Engineer: The site on our target, a HEAT repeat domain-containing protein from Pseudomonadota, is a largely hydrophobic helical surface bordered by polar loops. How does a 90-residue minibinder cover the greasy part while satisfying its rim?

The target is: MSTLGEILDQLHDRAQVYQILAESGDLVLMSRLDQIAVETEADVREIALGAVRAFTASADAEAWVRLIGRIQDSQSPAGACLGEMITWSMKQ

The starting binder is: MKKETKEEIKKELKKAEESFDILIDIAYEMEKRIKEAKKMLKDRGDDDDDDETKELRKQLEKDAAIYKAVSNLVIDLKEKIEELAEILKQ

Predicted structure:
Amino acid sequence: MSTLGEILDQLHDRAQVYQILAESGDLVLMSRLDQIAVETEADVREIALGAVRAFTASADAEAWVRLIGRIQDSQSPAGACLGEMITWSMKQ
Amino acid sequence: MKKETKEEIKKELKKAEESFDILIDIAYEMEKRIKEAKKMLKDRGDDDDDDETKELRKQLEKDAAIYKAVSNLVIDLKEKIEELAEILKQ
Repeated sequence: MSTLGEILDQLHDRAQVYQILAESGDLVLMSRLDQIAVETEADVREIALGAVRAFTASADAEAWVRLIGRIQDSQSPAGACLGEMITWSMKQ
Repeated sequence: MKKETKEEIKKELKKAEESFDILIDIAYEMEKRIKEAKKMLKDRGDDDDDDETKELRKQLEKDAAIYKAVSNLVIDLKEKIEELAEILKQ
């Protein structure tokens, strides 16, 4: 059972994915996420959920350190967490 | 206390609580990774000279360090949450 389940619960709604990311202020990521959704014909919710699961399953120690640092530095910890996992996933 | 100051403290408390909850989840994931790595190392037995085993040990050391760091952050956040909550009672 994933203890990141609270983040996963928030990703049921496309509007909530964008709301969480908007709270972090990362408009570039939001635009890129839209572009990827169009290009891959995938739902943005599926892309976000996939990123969280891929990060949890596959991220190396450096990725976890970066995630923790982003969470500590952010005014919106949940937005920083989701945004970093999506950003990491895009680079894989 | 003044309303503006009270609202600033409430905002900081919500942020600290959110960070605490996420970092607890991260600590749990690091614990799982550590347990899995220890099991894999135990299963490999005396064949511990190959590159895969060396990399697994290196990764375990890093994950253990991360777990310790997250645990300390969680403790510090719990103390901050308690302090902020006490201020709001005044």

Analyst: Every structure and outcome here is a computed prediction, and none is measured. Initially, the binder's first helix lies across target W64, I68 and P77, while its second touches A61, V65, I68 and Q72. Each step is compared with the reference, the best design so far.

Engineer: What does S19I do?

Analyst: It is predicted to diminish binding sharply. Binder S19 only grazes target I71 and P77, and with isoleucine no reliable complex emerges. A branched side chain may be too bulky there.

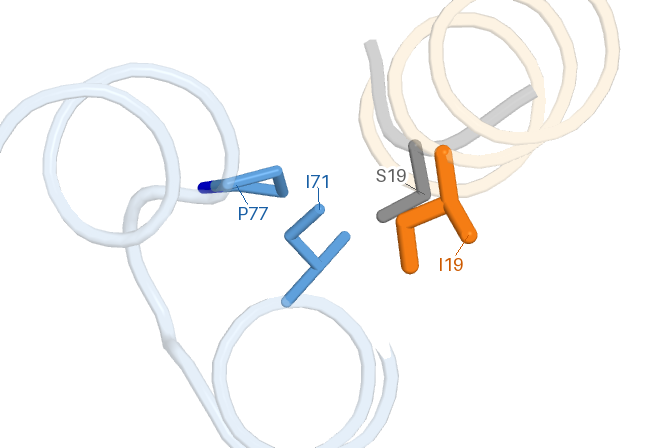
S19I beside target I71 and P77, with the old side chain gray, the new one orange and target residues blue. Throughout, dashed lines are the polar contacts of just the one model drawn; the text follows the consensus of the predictions, so the two can differ.

Engineer: And K15Q/I26V/M30W?

Analyst: Predicted binding is greatly reduced, and the pose becomes uncertain. In the reference, binder K15 meets target Q75 and P77, while I26 and M30 share target W64. Shrinking one partner and enlarging the other could spoil that fit, though no substitution is isolated.

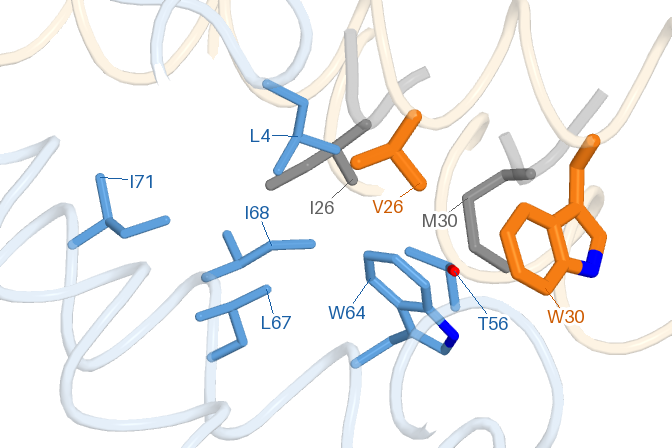
I26V and M30W near target W64, L67 and I68.

Engineer: How about I22F/L23Y/R33V/L73Y?

Analyst: This is a far poorer predicted binder, with no trustworthy placement. Aromatic rings replace aliphatic chains facing target P77, I68 and Q72, which may crowd them. Valine also cannot reproduce binder R33's hydrogen bond to the target A59 backbone.

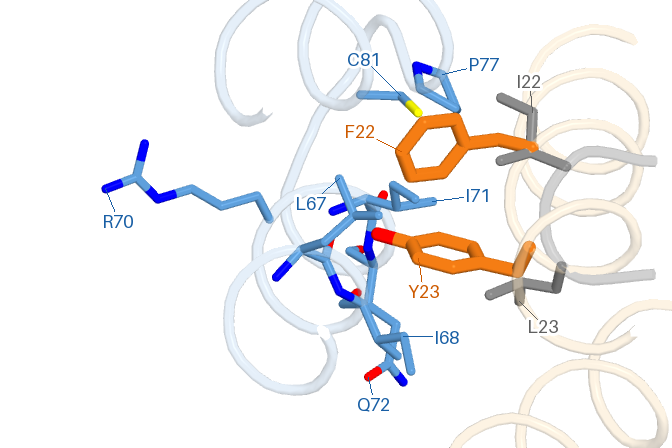
I22F and L23Y, laid onto the earlier pose, near target I68, Q72, P77 and C81.

Engineer: What happens with D21E/D25Q/I26V/I66R?

Analyst: The set is predicted to be strongly deleterious, and docking is unresolved. D25Q removes a negative charge near target E6, but I26V trims a core contact and I66R puts charge where isoleucine meets target A61 and V65. Those costs may dominate.

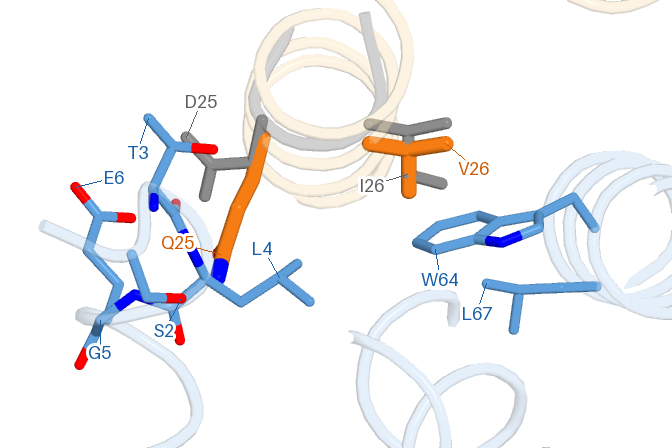
I26V and D25Q, laid onto the earlier pose, near target T3, L4, E6 and W64.

Engineer: And D21Y/R33I/D63V/I66Y?

Analyst: Predicted binding falls steeply, leaving no dependable pose. Binder D21 and D63 have little contact to lose, so suspicion falls on removing R33's hydrogen bond or forcing tyrosine against target A61 and V65.

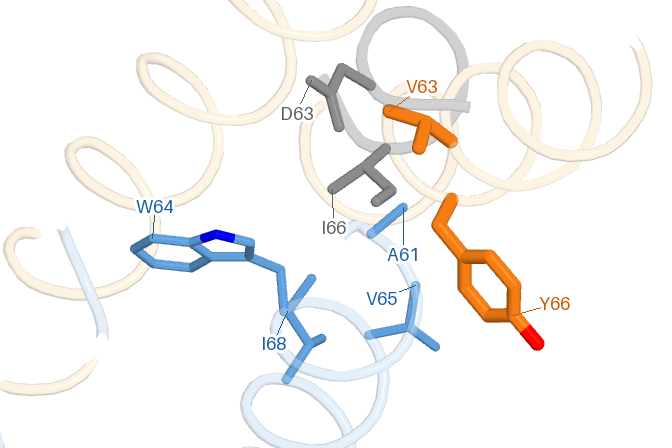
I66Y and D63V near target A61, W64 and V65.

Engineer: What about E18K/K62R/L73K?

Analyst: Predicted binding is reduced. Binder R62 reaches target D60 and K73 hydrogen-bonds to target Q72, but residue 18 loses target A78, and binder I26 leaves target L67 and I68. New polar contacts apparently fail to repay the lost packing.

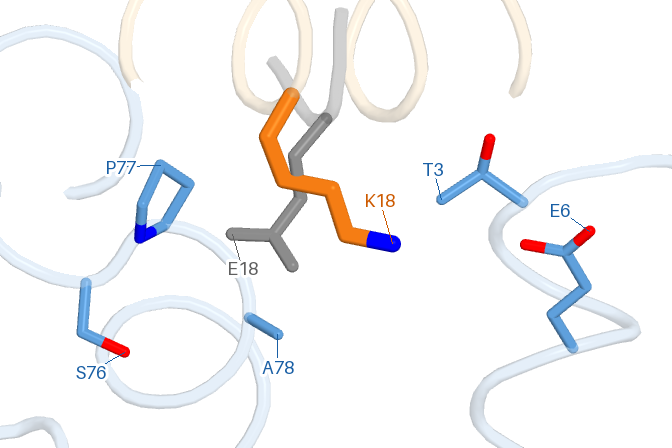
E18K near target S76, P77 and A78.

Engineer: What does E29K do alone?

Analyst: It is predicted to be highly deleterious. Binder E29 rests against target W64, whereas the lysine variant has no convincing pose. The charge reversal may matter, but the contacts do not show how.

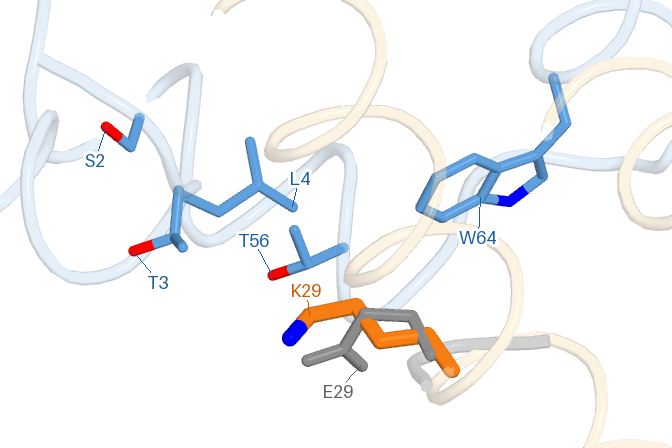
E29K near target L4, T56 and W64.

Engineer: And K15R?

Analyst: It is predicted to boost binding, and becomes the reference. Arginine keeps lysine's contacts with target Q75 and P77 and adds a hydrogen bond to the S74 backbone. Its guanidinium group plausibly suits the loop's exposed carbonyls.

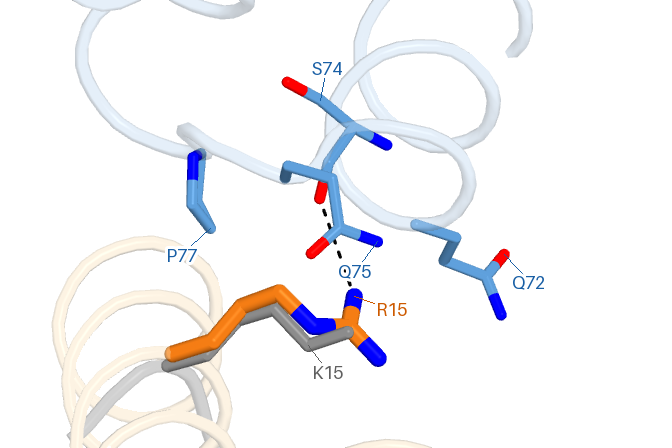
K15R beside target Q72, S74, Q75 and P77.

Engineer: How does E29I/I66V/A69L fare?

Analyst: It is a better predicted binder, and all three carry forward. Binder I29 offers target W64 a nonpolar partner, and L69 reaches target I68, which alanine does not steadily touch. V66 keeps target A61 but releases V65, while binder E18 gains a hydrogen bond to target S2. Better hydrophobic coverage is a likely reason, with credit shared.

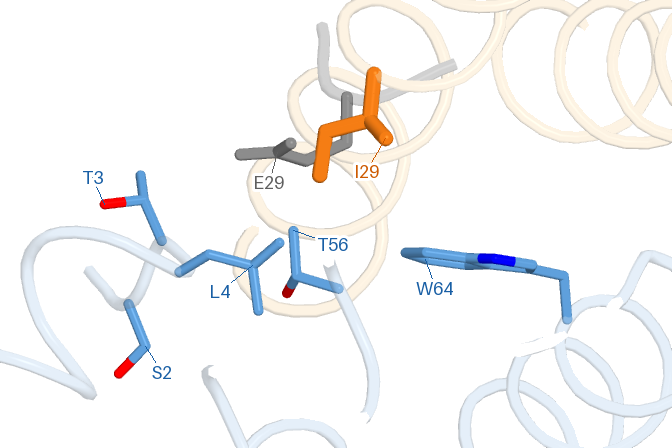
E29I near target L4, T56 and W64.

Engineer: What about D21G?

Analyst: It is predicted to be neutral, so the reference stays. The aspartate lies against target M1 and T3, while glycine just brushes S2 and T3. Binder I22 picks up target T3 and I7, perhaps compensating.

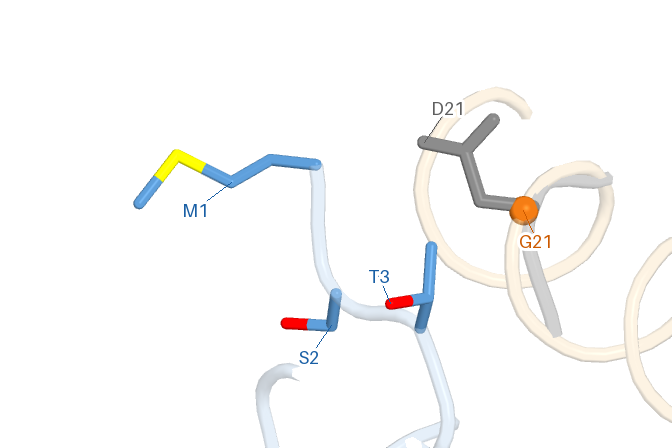
D21G beside target M1, S2 and T3.

Engineer: And E18D/S19V/R33M/V66A?

Analyst: Predicted binding is severely reduced, with no settled complex. Aspartate may be too short for binder E18's hydrogen bonds to target S2 and A78, and methionine cannot replace R33's bond to target A59. Position 19 again receives a branched residue, and 66 shrinks beside target A61. Any could contribute.

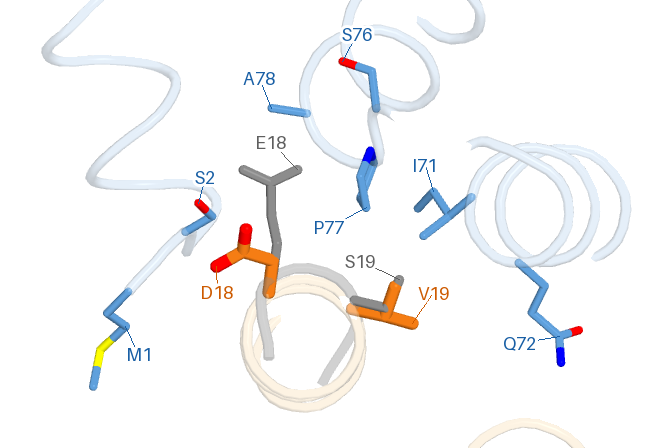
E18D and S19V near target S2, I71, P77 and A78.

Engineer: What does L23H do?

Analyst: Predicted binding is essentially unchanged, and leucine stays. Histidine extends the contact from target I68 to I71 and Q72, while binder K62 loses target A61. This position seems to tolerate some polarity.

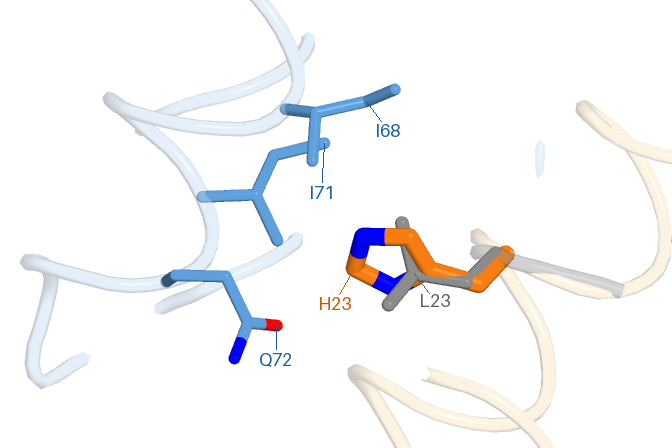
L23H beside target I68, I71 and Q72.

Engineer: How about R15W/L69F/L73M?

Analyst: Together they are predicted to diminish binding greatly. Binder W15 keeps the backbone bond to target S74 but loses arginine's bond to Q72. Binder F69 and M73 both touch target I68, yet E18 loses target S2 and its packing against A78. The larger side chains may shift the binder, though these losses only partly explain the drop.

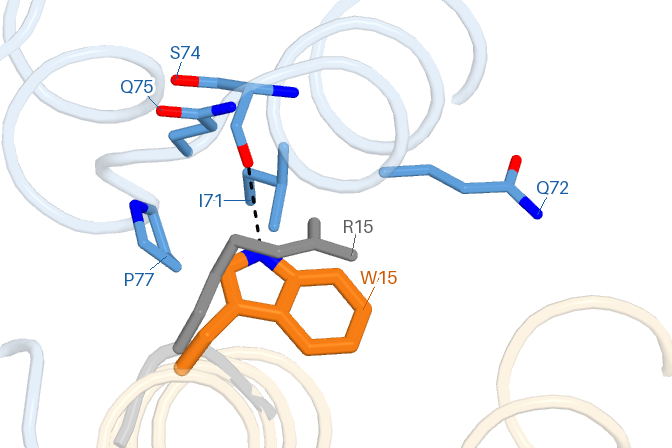
R15W near target Q72, S74, Q75 and P77.

Engineer: And I29T?

Analyst: It makes a much poorer predicted binder. Threonine still touches target W64, but binder E18 loses target S2. A short polar side chain probably covers the indole less well, although the contacts alone hardly account for so large an effect.

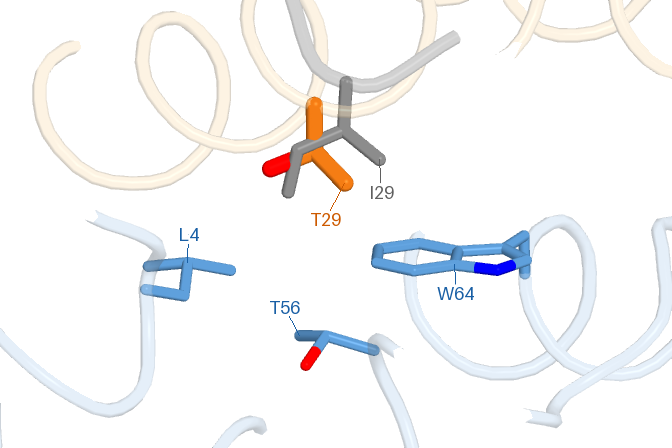
I29T near target L4, T56 and W64.

Engineer: What happens with D21G/I22L/L56I/L77R?

Analyst: Predicted binding is improved, making this the reference. Binder L22 keeps target P77 and C81, trading A78 for T3 and I71. Binder S19 and D25 gain hydrogen bonds to target Q72 and the T3 backbone, although E18 loses target S2. With D21G neutral alone and binder positions 56 and 77 making little or no contact, leucine's fit is a plausible but unisolated cause.

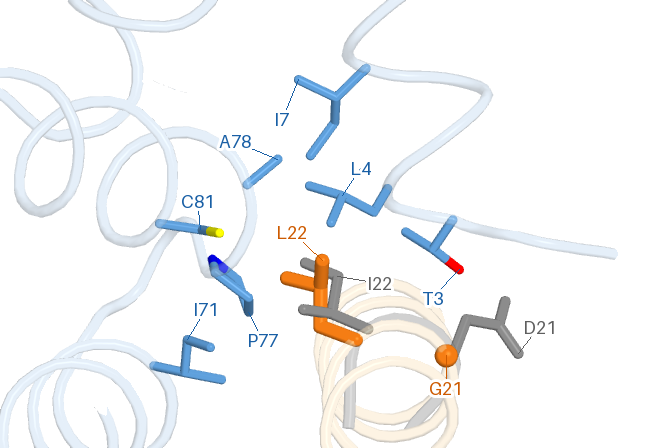
I22L and D21G near target T3, I71, P77 and C81.

Engineer: What about L22W?

Analyst: It is predicted to be deleterious. Tryptophan reaches further, to target L4, I7, A78 and M85, but binder S19 loses its bond to target Q72, and E18 and D25 lose packing. The ring may wedge its neighbours away.

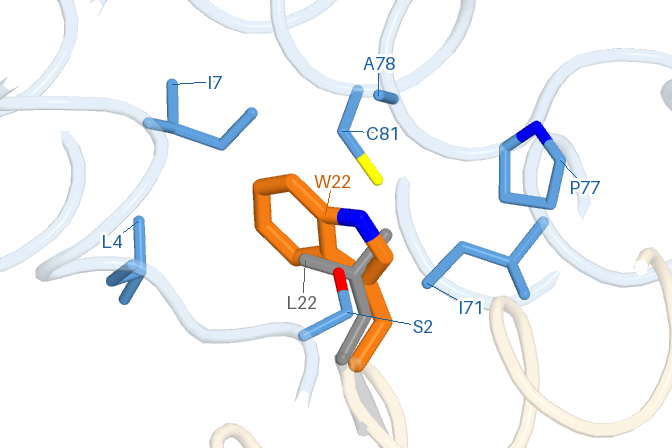
L22W among target L4, I7, I71, P77 and C81.

Engineer: And S19A?

Analyst: Predicted binding is about the same, so serine remains. Alanine keeps target P77 but loses the hydrogen bond to target Q72, which binder R77 now supplies. Given S19I, small size seems more important than the hydroxyl.

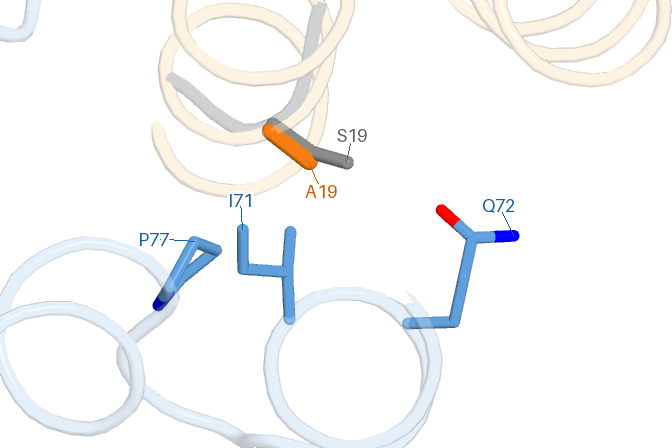
S19A beside target I71, Q72 and P77.

Engineer: Which design comes out best?

Analyst: The one carrying K15R/D21G/I22L/E29I/L56I/I66V/A69L/L77R, a far better predicted binder than the start, with a confidently modelled interface.

Its sequence is: MKKETKEEIKKELKRAEESFGLLIDIAYIMEKRIKEAKKMLKDRGDDDDDDETKEIRKQLEKDAAVYKLVSNLVIDRKEKIEELAEILKQ

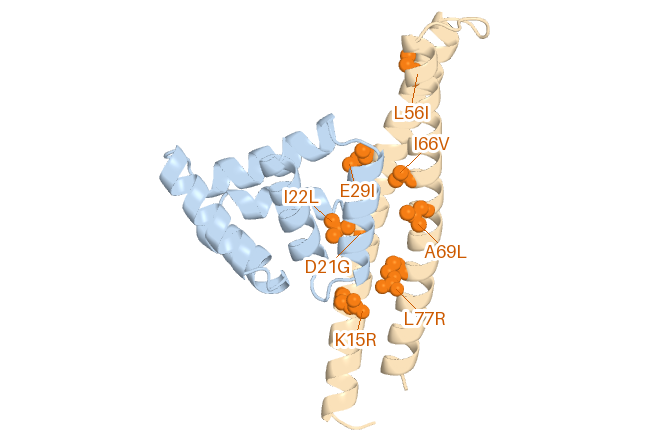
The final complex, with the target pale blue, the binder pale orange and side chains differing from the start as orange spheres.

Engineer: So what does this target want from a binder?

Analyst: The predictions favor moderately sized hydrophobic side chains in the middle. Binder I26, I29 and M30 cover target W64, and I26, L69 and V70 meet target I68. Binder L22 fits among target I71, P77 and C81, while V66 and L73 touch target A61 and Q72.

At the rim, they favor hydrogen bonds to the target backbone: binder R15 to S74, E18 to A78, D25 to T3 and L4, and R33 to A59. Binder position 19 is best kept small, while 21 and 23 allow some latitude.

They disfavor isoleucine at binder position 19, tryptophan at 22, and lysine or threonine at 29. Replacing R33, shortening I26 and adding aromatics elsewhere also fare badly, though only ever in combinations, so those warnings are less certain.